# Mutating an antibody interface against a Nonlabens Lacal_2735 protein

A lone tryptophan, set among lysines and arginines, marks a largely helical site on the target, a Lacal_2735 family protein from Nonlabens. The binder is an antibody Fv with heavy (HC) and light (LC) chains, each numbered sequentially.

Target sequence: MDSGKEIERVKKQIEIKEKHYTQLISKAFKVAPKDRKWSERLCSIAKELKNEIQQLRIKMEQYQEV

Starting design: VH: EVKLQESGGGLVQPGGSMKLSCVASGFTSSNYAMSWVRQSPEKGLEWVAEIWNKANNYATHYAESVKGKFIISRDDSKSRLYLQMNSLRAEDTGIYYCVLVDYRPLYSVYWGQGTSVTVSS VL: DIQLTQSPAFMAASPGEKVTITCSVSSSDVGNDLHWYQQKSETSPKPWIYGTSNLASGVPVRFSGSGSGTSYSLTISSMEAEDAATYYCQQTMEIDPTFGGGTKLEIK

This is the structural model for those sequences.
């Protein structure tokens, strides 16, 4: 397995997911005045996504160690 | 491959009841929000109900047109989604699709092939 | 409730023509929570464009999506016979997702 190609794939996944995380938080703020339960749900999704990003960062650090 | 298969549709009298089922395979269903969407010639595509995953306490939400009539539920151990439909009226006629959504990837959605429901005397 | 109005309801295009289908949002900005589906006769809707401009897997690059605020569009740069279908927009900004009424696109 080429570690350099795998690291680059994981970095791209992190970038895409970080952008999505920011969009979810922004959306949660926008909807909160009209629908607090939906806003809380969006925050919950964002938390799930943040945990995924954390696991990907750990995986990337493992590939970078020699 | 993700596969969704609905069942339980058919002909029912006004005021009657019917339970739809959807079996999902090819992925871990517990990661998904699960929903029903129906389609009719008169009203097009209509979202009906959604049930969230275990991490979100299986919270449910319903379209106003079906509140108090329909009950969505899921059984993650069997990878199944259900829709109990009560007090059926003609406007509930249509094709009912099982739809799965995962918001954690950028946007991942899967549709079943649909099951036909006809409410007619 | 956010209402989506698609225009036109019906259109036909010759092979090679540029096609643009629009989806107007009633009152609120739906941001990037605007999606498009393709549906052919006797089949379920297929995810086609998500998040305004991202092509679903397997969708030809001749398709594109754009828009913001209350006006969104799906564009086919060069019509092909296989593109004949009904196209639906959907918003997921609010907890109650809603769909447009559809645009039926035929090949001439």
């Amino acid at each position: 397995m080429d570690s350099g190609k795998e690291i680059e794939r994981v970095k791209k996944q992190i970038e895409i997911k970080e952008k999505h995380y920011t969009q979810l938080i922004s959306k949660a703020f926008k909807v909160a005045p009209k629908d607090r339960k939906w806003s809380e749900r969006l925050c919950s999704i964002a938390k799930e996504l943040k945990n995924e990003i954390q696991q990907l960062r750990i995986k990337m650090e493992q590939y970078q160690e020699v | 491959e993700v596969k969704l298969q609905e069942s339980g549709g058919g002909l029912v009298q006004p005021g009657g009841s019917m339970k739809l089922s959807c079996v999902a395979s090819g992925f871990t269903s517990s990661n998904y929000a699960m929903s029903w969407v129906r389609q009719s010639p008169e009203k097009g595509l209509e979202w009906v109900a959604e049930i969230w995953n275990k991490a979100n306490n299986y919270a449910t939400h319903y379209a106003e047109s079906v509140k108090g009539k329909f009950i969505i539920s899921r059984d993650d151990s069997k990878s199944r989604l259900y829709l109990q439909m009560n007090s059926l009226r003609a406007e509930d006629t249509g094709i009912y699709y099982c739809v799965l959504v995962d918001y954690r990837p950028l946007y991942s959605v899967y549709w079943g092939q649909g099951t036909s429901v006809t409410v007619s005397s | 409730d956010i209402q989506l109005t698609q225009s036109p309801a019906f259109m036909a295009a010759s092979p090679g023509e540029k096609v643009t289908i629009t989806c107007s949002v009633s009152s609120s900005d739906v941001g990037n929570d605007l999606h498009w589906y393709q549906q052919k006769s006797e089949t379920s809707p297929k995810p086609w464009i998500y998040g305004t401009s991202n092509l679903a897997s397997g969708v030809p690059v001749r398709f594109s999506g754009s828009g913001s605020g209350t006006s969104y569009s799906l564009t086919i740069s060069s019509m092909e016979a296989e593109d004949a279908a009904t196209y639906y927009c959907q918003q997921t900004m609010e907890i109650d997702p809603t769909f447009g009424g559809g645009t039926k696109l035929e090949i001439k």

Initially, HC CDR2 and LC CDR3 flank target Trp38, HC CDR3 reaches target His20 and Glu52, and LC CDR1 meets target Lys27. Each mutant is built on and compared with the incumbent, the best design so far. All structures and outcomes are computed, and none has been confirmed by experiment.

## 1. LC Asp33Tyr

In a word, the prediction for LC Asp33Tyr is worse, and by far. The CDR1 aspartate packs against target Lys27 and forms a salt bridge with it. The tyrosine mutant cannot be placed reliably, so lost charge and added bulk are only plausible causes.

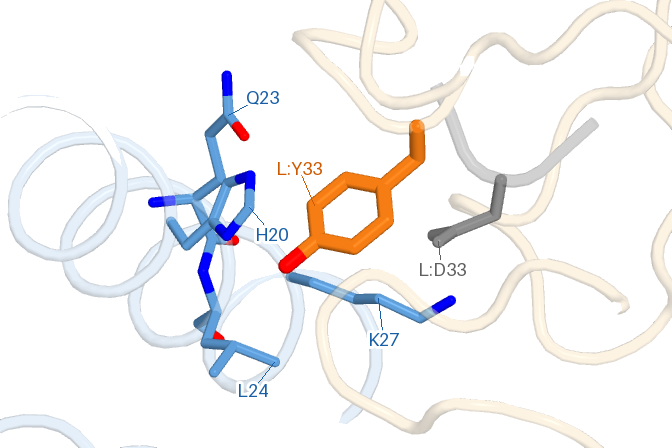
LC Asp33Tyr near target His20, Gln23, Leu24 and Lys27, with the old side chain gray, the new one orange and target residues blue. Each close-up shows one of several predicted models, with close polar atoms joined by dashes; the text goes by what most predictions agree on, which may be fewer bonds.

## 2. HC Pro105Glu + HC Leu106Ile + LC Ile95Arg

This triple mutant is predicted to bind more strongly than the incumbent. In HC CDR3, Pro105 only grazes target Lys17 and His20, whereas glutamate forms a salt bridge with the former and a backbone hydrogen bond to the latter. HC Ile106 keeps the leucine's contact with target His20 but loses Ile16. LC Arg95, in CDR3, still packs on target Trp38, although close to the like-charged Arg41. No mutation can be credited individually, and all three are carried forward.

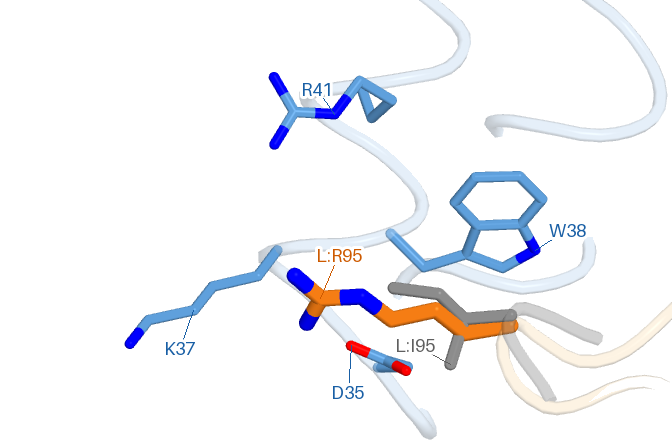
LC Ile95Arg beside target Asp35, Lys37, Trp38 and Arg41.

## 3. HC Asn56Gln + LC Arg95Leu

On this prediction, HC Asn56Gln + LC Arg95Leu would leave binding about the same. In HC CDR2, glutamine repeats the asparagine's packing on target Arg41 and hydrogen bond to Ser44. The leucine keeps contact with target Trp38 and removes the like-charge pairing. Elsewhere, HC Trp52 loses target Ile45, and LC Asp29 its salt bridge with target Lys34. Neither mutation is retained.

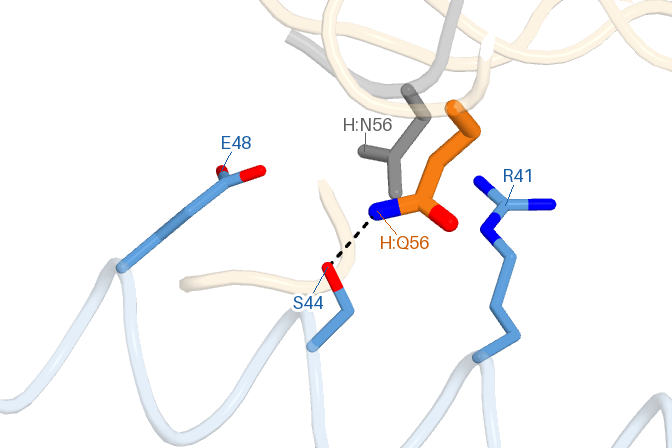
HC Asn56Gln beside target Arg41, Ser44 and Glu48.

## 4. HC Asn56Gln

Should HC Asn56Gln be made alone, recognition of the target is expected to improve. The glutamine keeps the earlier contacts and now adds hydrogen bonds to target Arg41 and Glu48, probably helped by its extra methylene. Comparison with the previous mutant suggests that LC Leu95 offset this benefit. HC Gln56 joins the incumbent.

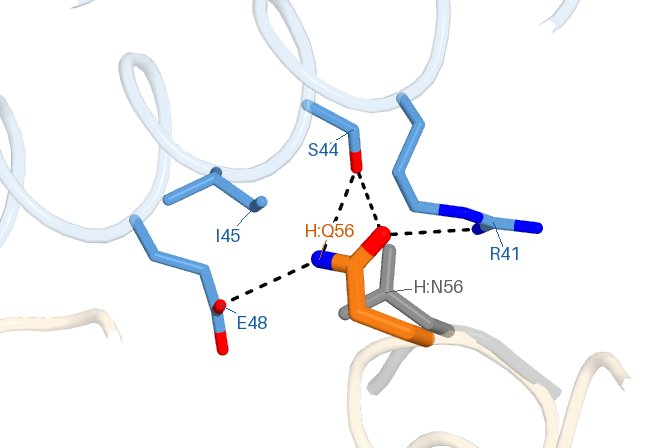
HC Asn56Gln among target Arg41, Ser44, Ile45 and Glu48.

## 5. HC Arg104Thr

The computed verdict on HC Arg104Thr is neutral. The CDR3 arginine forms a salt bridge with target Glu52, while threonine merely packs against it. The bridge apparently contributes little, perhaps because water competes for both charges. Arginine stays.

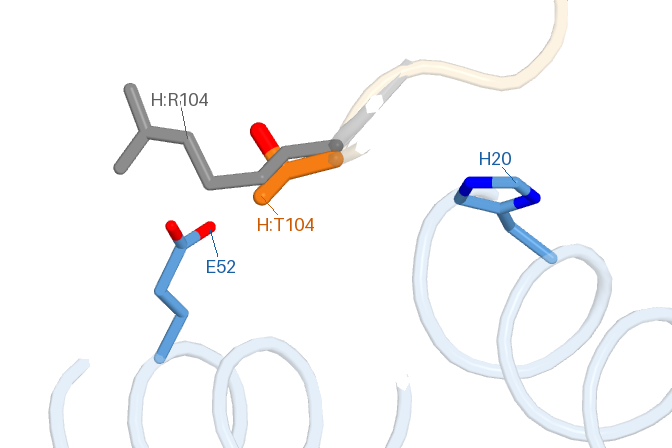
HC Arg104Thr with target His20 and Glu52.

## 6. HC Trp52Met + HC Gln56Asp

This double mutant shows far weaker predicted binding than the incumbent. HC Trp52, in CDR2, packs on target Trp38, Arg41 and Ile45, but methionine keeps only Arg41. Aspartate trades the glutamine's hydrogen bonds for a salt bridge with that arginine. HC Tyr103 also exchanges target Glu48 for Trp38, and HC Glu105 loses target Lys17. The new ion pair seems poor compensation, although the two mutations cannot be separated.

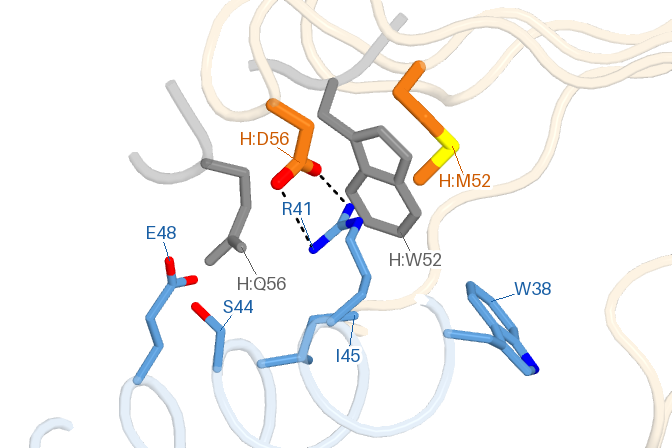
HC Trp52Met + HC Gln56Asp with target Trp38, Arg41, Ser44, Ile45 and Glu48.

## 7. LC Asp29Tyr + LC Arg95Ile

As modelled, LC Asp29Tyr + LC Arg95Ile would weaken binding. In the incumbent, CDR1 Asp29 pairs with target Lys34, and LC Arg95 now pairs with target Asp35. Tyrosine instead packs on target Lys30 and Lys34, with a backbone hydrogen bond to Lys30, while isoleucine packs on target Trp38 and Arg41. Either lost salt bridge may matter, as may the loss of HC Gln56's hydrogen bond to target Arg41.

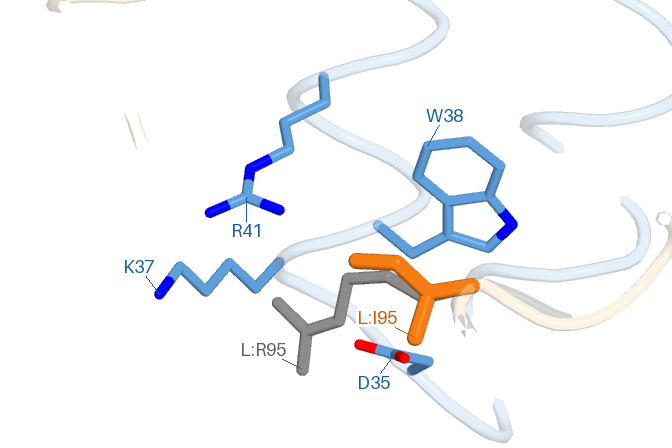
LC Arg95Ile near target Asp35, Lys37, Trp38 and Arg41.

## 8. HC Gln56Asn + HC Ile106Leu

Should HC Gln56Asn + HC Ile106Leu be made, recognition is predicted to deteriorate. Leucine packs on target His20 just as isoleucine does, but asparagine keeps only the hydrogen bond to target Ser44, losing Arg41 and Glu48. Given mutant 4, the shorter amide is the likelier cause.

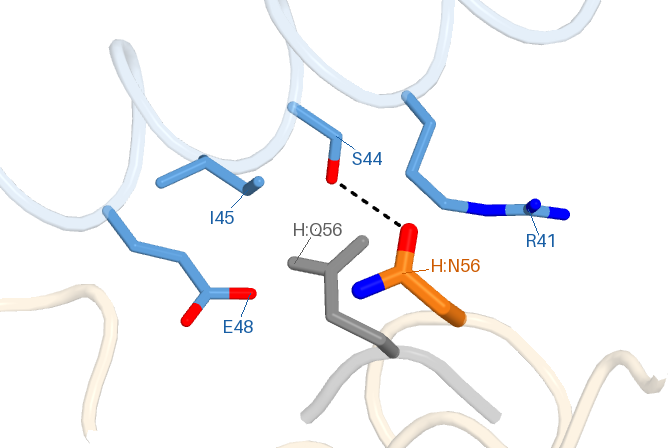
HC Gln56Asn with target Arg41, Ser44, Ile45 and Glu48.

## 9. HC Tyr103Asp

Put briefly, HC Tyr103Asp is predicted to be worse. The CDR3 tyrosine packs on target Ile45 and Glu48 and hydrogen bonds to the latter. Aspartate keeps Ile45 and a backbone hydrogen bond to target His20, and gains a salt bridge with target Arg41. However, it loses Glu48, as does HC Gln56, and HC Trp52 shifts from target Ile45 to Lys37. A small acid probably fills this space less well than a ring.

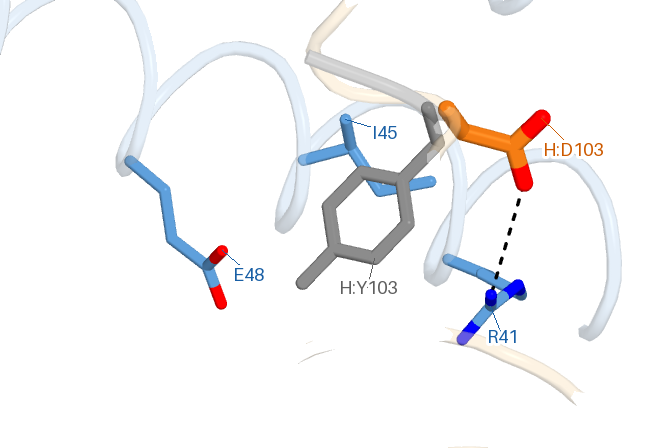
HC Tyr103Asp near target Arg41, Ile45 and Glu48.

## 10. HC Glu105Pro + HC Ile106Leu + LC Arg95Ile

This triple mutant is expected to bind far more weakly than the incumbent. Proline gives up the salt bridge with target Lys17 and, lacking an amide hydrogen, cannot donate a backbone hydrogen bond. The leucine makes a backbone bond to target His20 instead. LC Ile95 keeps target Trp38 but loses Asp35, while HC Gln56 and Tyr103 lose hydrogen bonds to target Arg41 and Glu48 respectively. Because it reverses mutant 2, this result supports those mutations as a group.

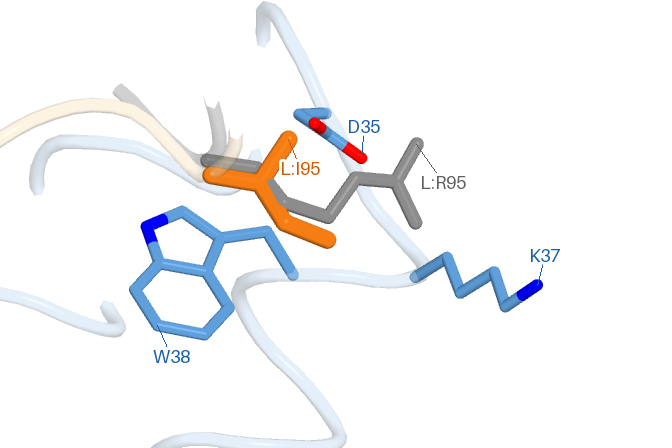
LC Arg95Ile beside target Asp35, Lys37 and Trp38.

## 11. HC Asn31Lys + HC Trp52Phe

By this prediction, HC Asn31Lys + HC Trp52Phe would strengthen binding. Neither residue at CDR1 position 31 makes steady contact. Phenylalanine keeps target Trp38 and Arg41 but releases Ile45. HC Asn53 and Ala55 now engage target Glu48 in place of HC Tyr103, and HC Gln56 hydrogen bonds to the backbone of target Ser44. The smaller ring may let CDR2 settle closer, although the lysine could also contribute. Both are carried forward.

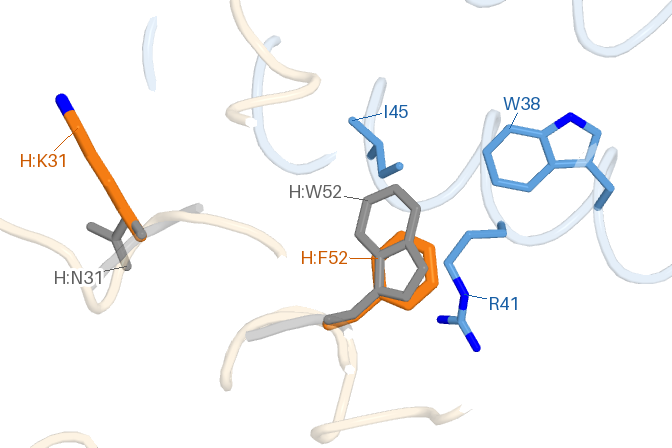
HC Asn31Lys + HC Trp52Phe with target Trp38, Arg41 and Ile45.

## 12. LC Ser28Asn + LC Arg95Thr

With LC Ser28Asn + LC Arg95Thr, recognition should continue essentially unaltered in the model. The CDR1 serine's faint contact with target Lys30 disappears. Threonine still packs on target Trp38 without the salt bridge to Asp35, which therefore looks dispensable here. The incumbent stands.

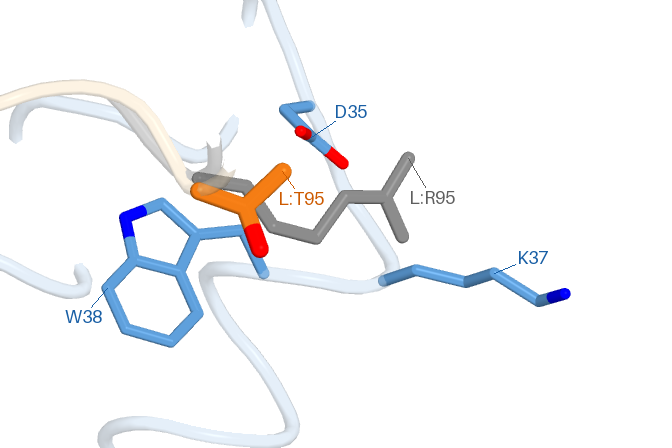
LC Arg95Thr near target Asp35, Lys37 and Trp38.

## 13. LC Val30Leu + LC Asp33Tyr + LC Arg95Asn

The forecast for this triple mutant is much worse. CDR1 position 30 makes no steady contact with either side chain. Tyrosine packs on target Lys27 without the aspartate's salt bridge, asparagine keeps target Trp38 but loses Asp35, and LC Asp29 no longer pairs with target Lys34. Mutants 1 and 12 make the tyrosine the main suspect.

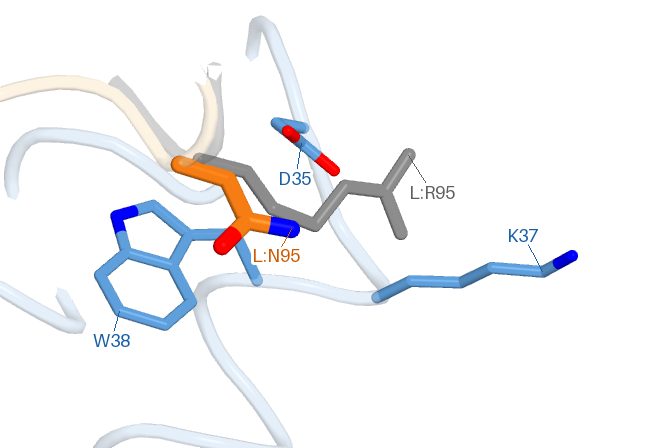
LC Arg95Asn with target Asp35, Lys37 and Trp38.

## 14. LC Ser28Asp + LC Asp33Glu + LC Thr92Ser

This mutant is expected to bind on a par with the incumbent. LC Asp28 makes no steady contact. Glutamate preserves the salt bridge with target Lys27 and packs against it, while serine in CDR3 preserves the threonine's backbone hydrogen bond to the same lysine. Charge at LC 33 seems to matter more than exact length. None is adopted.

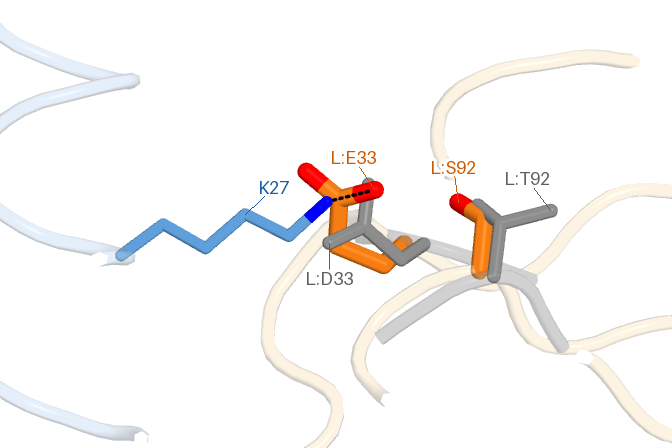
LC Asp33Glu + LC Thr92Ser around target Lys27.

## 15. HC Phe52Val

On this prediction, HC Phe52Val would make binding weaker. Valine touches target Arg41 but loses Trp38, as methionine did. HC Asn53 and Ala55 release target Glu48, and HC Gln56 loses its backbone bond to target Arg41, despite a new salt bridge between that arginine and HC Glu50. An aromatic ring is probably needed to reach Trp38.

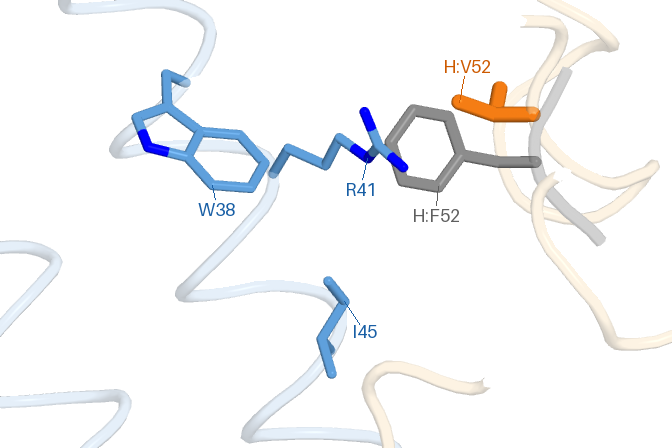
HC Phe52Val beside target Trp38, Arg41 and Ile45.

## What the predictions favor

The best design is mutant 11, which carries HC Asn31Lys + Trp52Phe + Asn56Gln + Pro105Glu + Leu106Ile and LC Ile95Arg. Its interface is modelled confidently, and its predicted binding is far better than that of the starting design.

Final design: VH: EVKLQESGGGLVQPGGSMKLSCVASGFTSSKYAMSWVRQSPEKGLEWVAEIFNKAQNYATHYAESVKGKFIISRDDSKSRLYLQMNSLRAEDTGIYYCVLVDYREIYSVYWGQGTSVTVSS VL: DIQLTQSPAFMAASPGEKVTITCSVSSSDVGNDLHWYQQKSETSPKPWIYGTSNLASGVPVRFSGSGSGTSYSLTISSMEAEDAATYYCQQTMERDPTFGGGTKLEIK

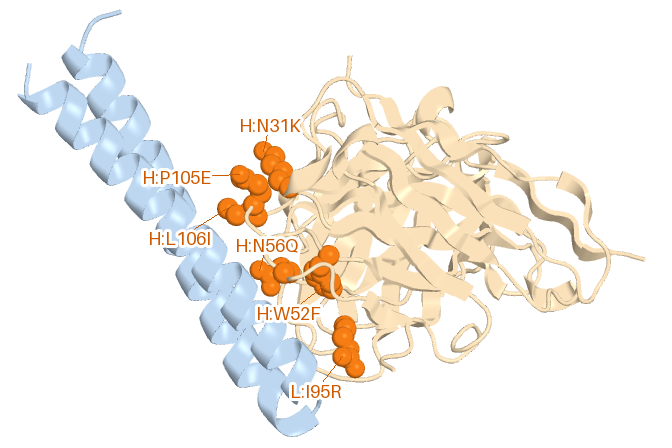
The whole final complex, with the target pale blue, the binder pale orange and side chains that differ from the start as orange spheres.

The predictions favor an aromatic ring at HC 52 against target Trp38 and Arg41, glutamine at HC 56 to link target Arg41, Ser44 and Glu48, and tyrosine at HC 103 over target Ile45. They also favor an acid at LC 33 facing target Lys27. Acids at HC 105 and LC 29, facing target Lys17 and Lys34, are supported only by combined mutations. HC 104 and LC 95 appear to tolerate threonine, although mutants with leucine or isoleucine at LC 95 never improve on the incumbent.

The changes to avoid are tyrosine at LC 33, loss of the ring at HC 52, and aspartate at HC 103 or, less certainly, HC 56. In these models, a new salt bridge to target Arg41 never makes up for the packing and hydrogen bonds given up with it.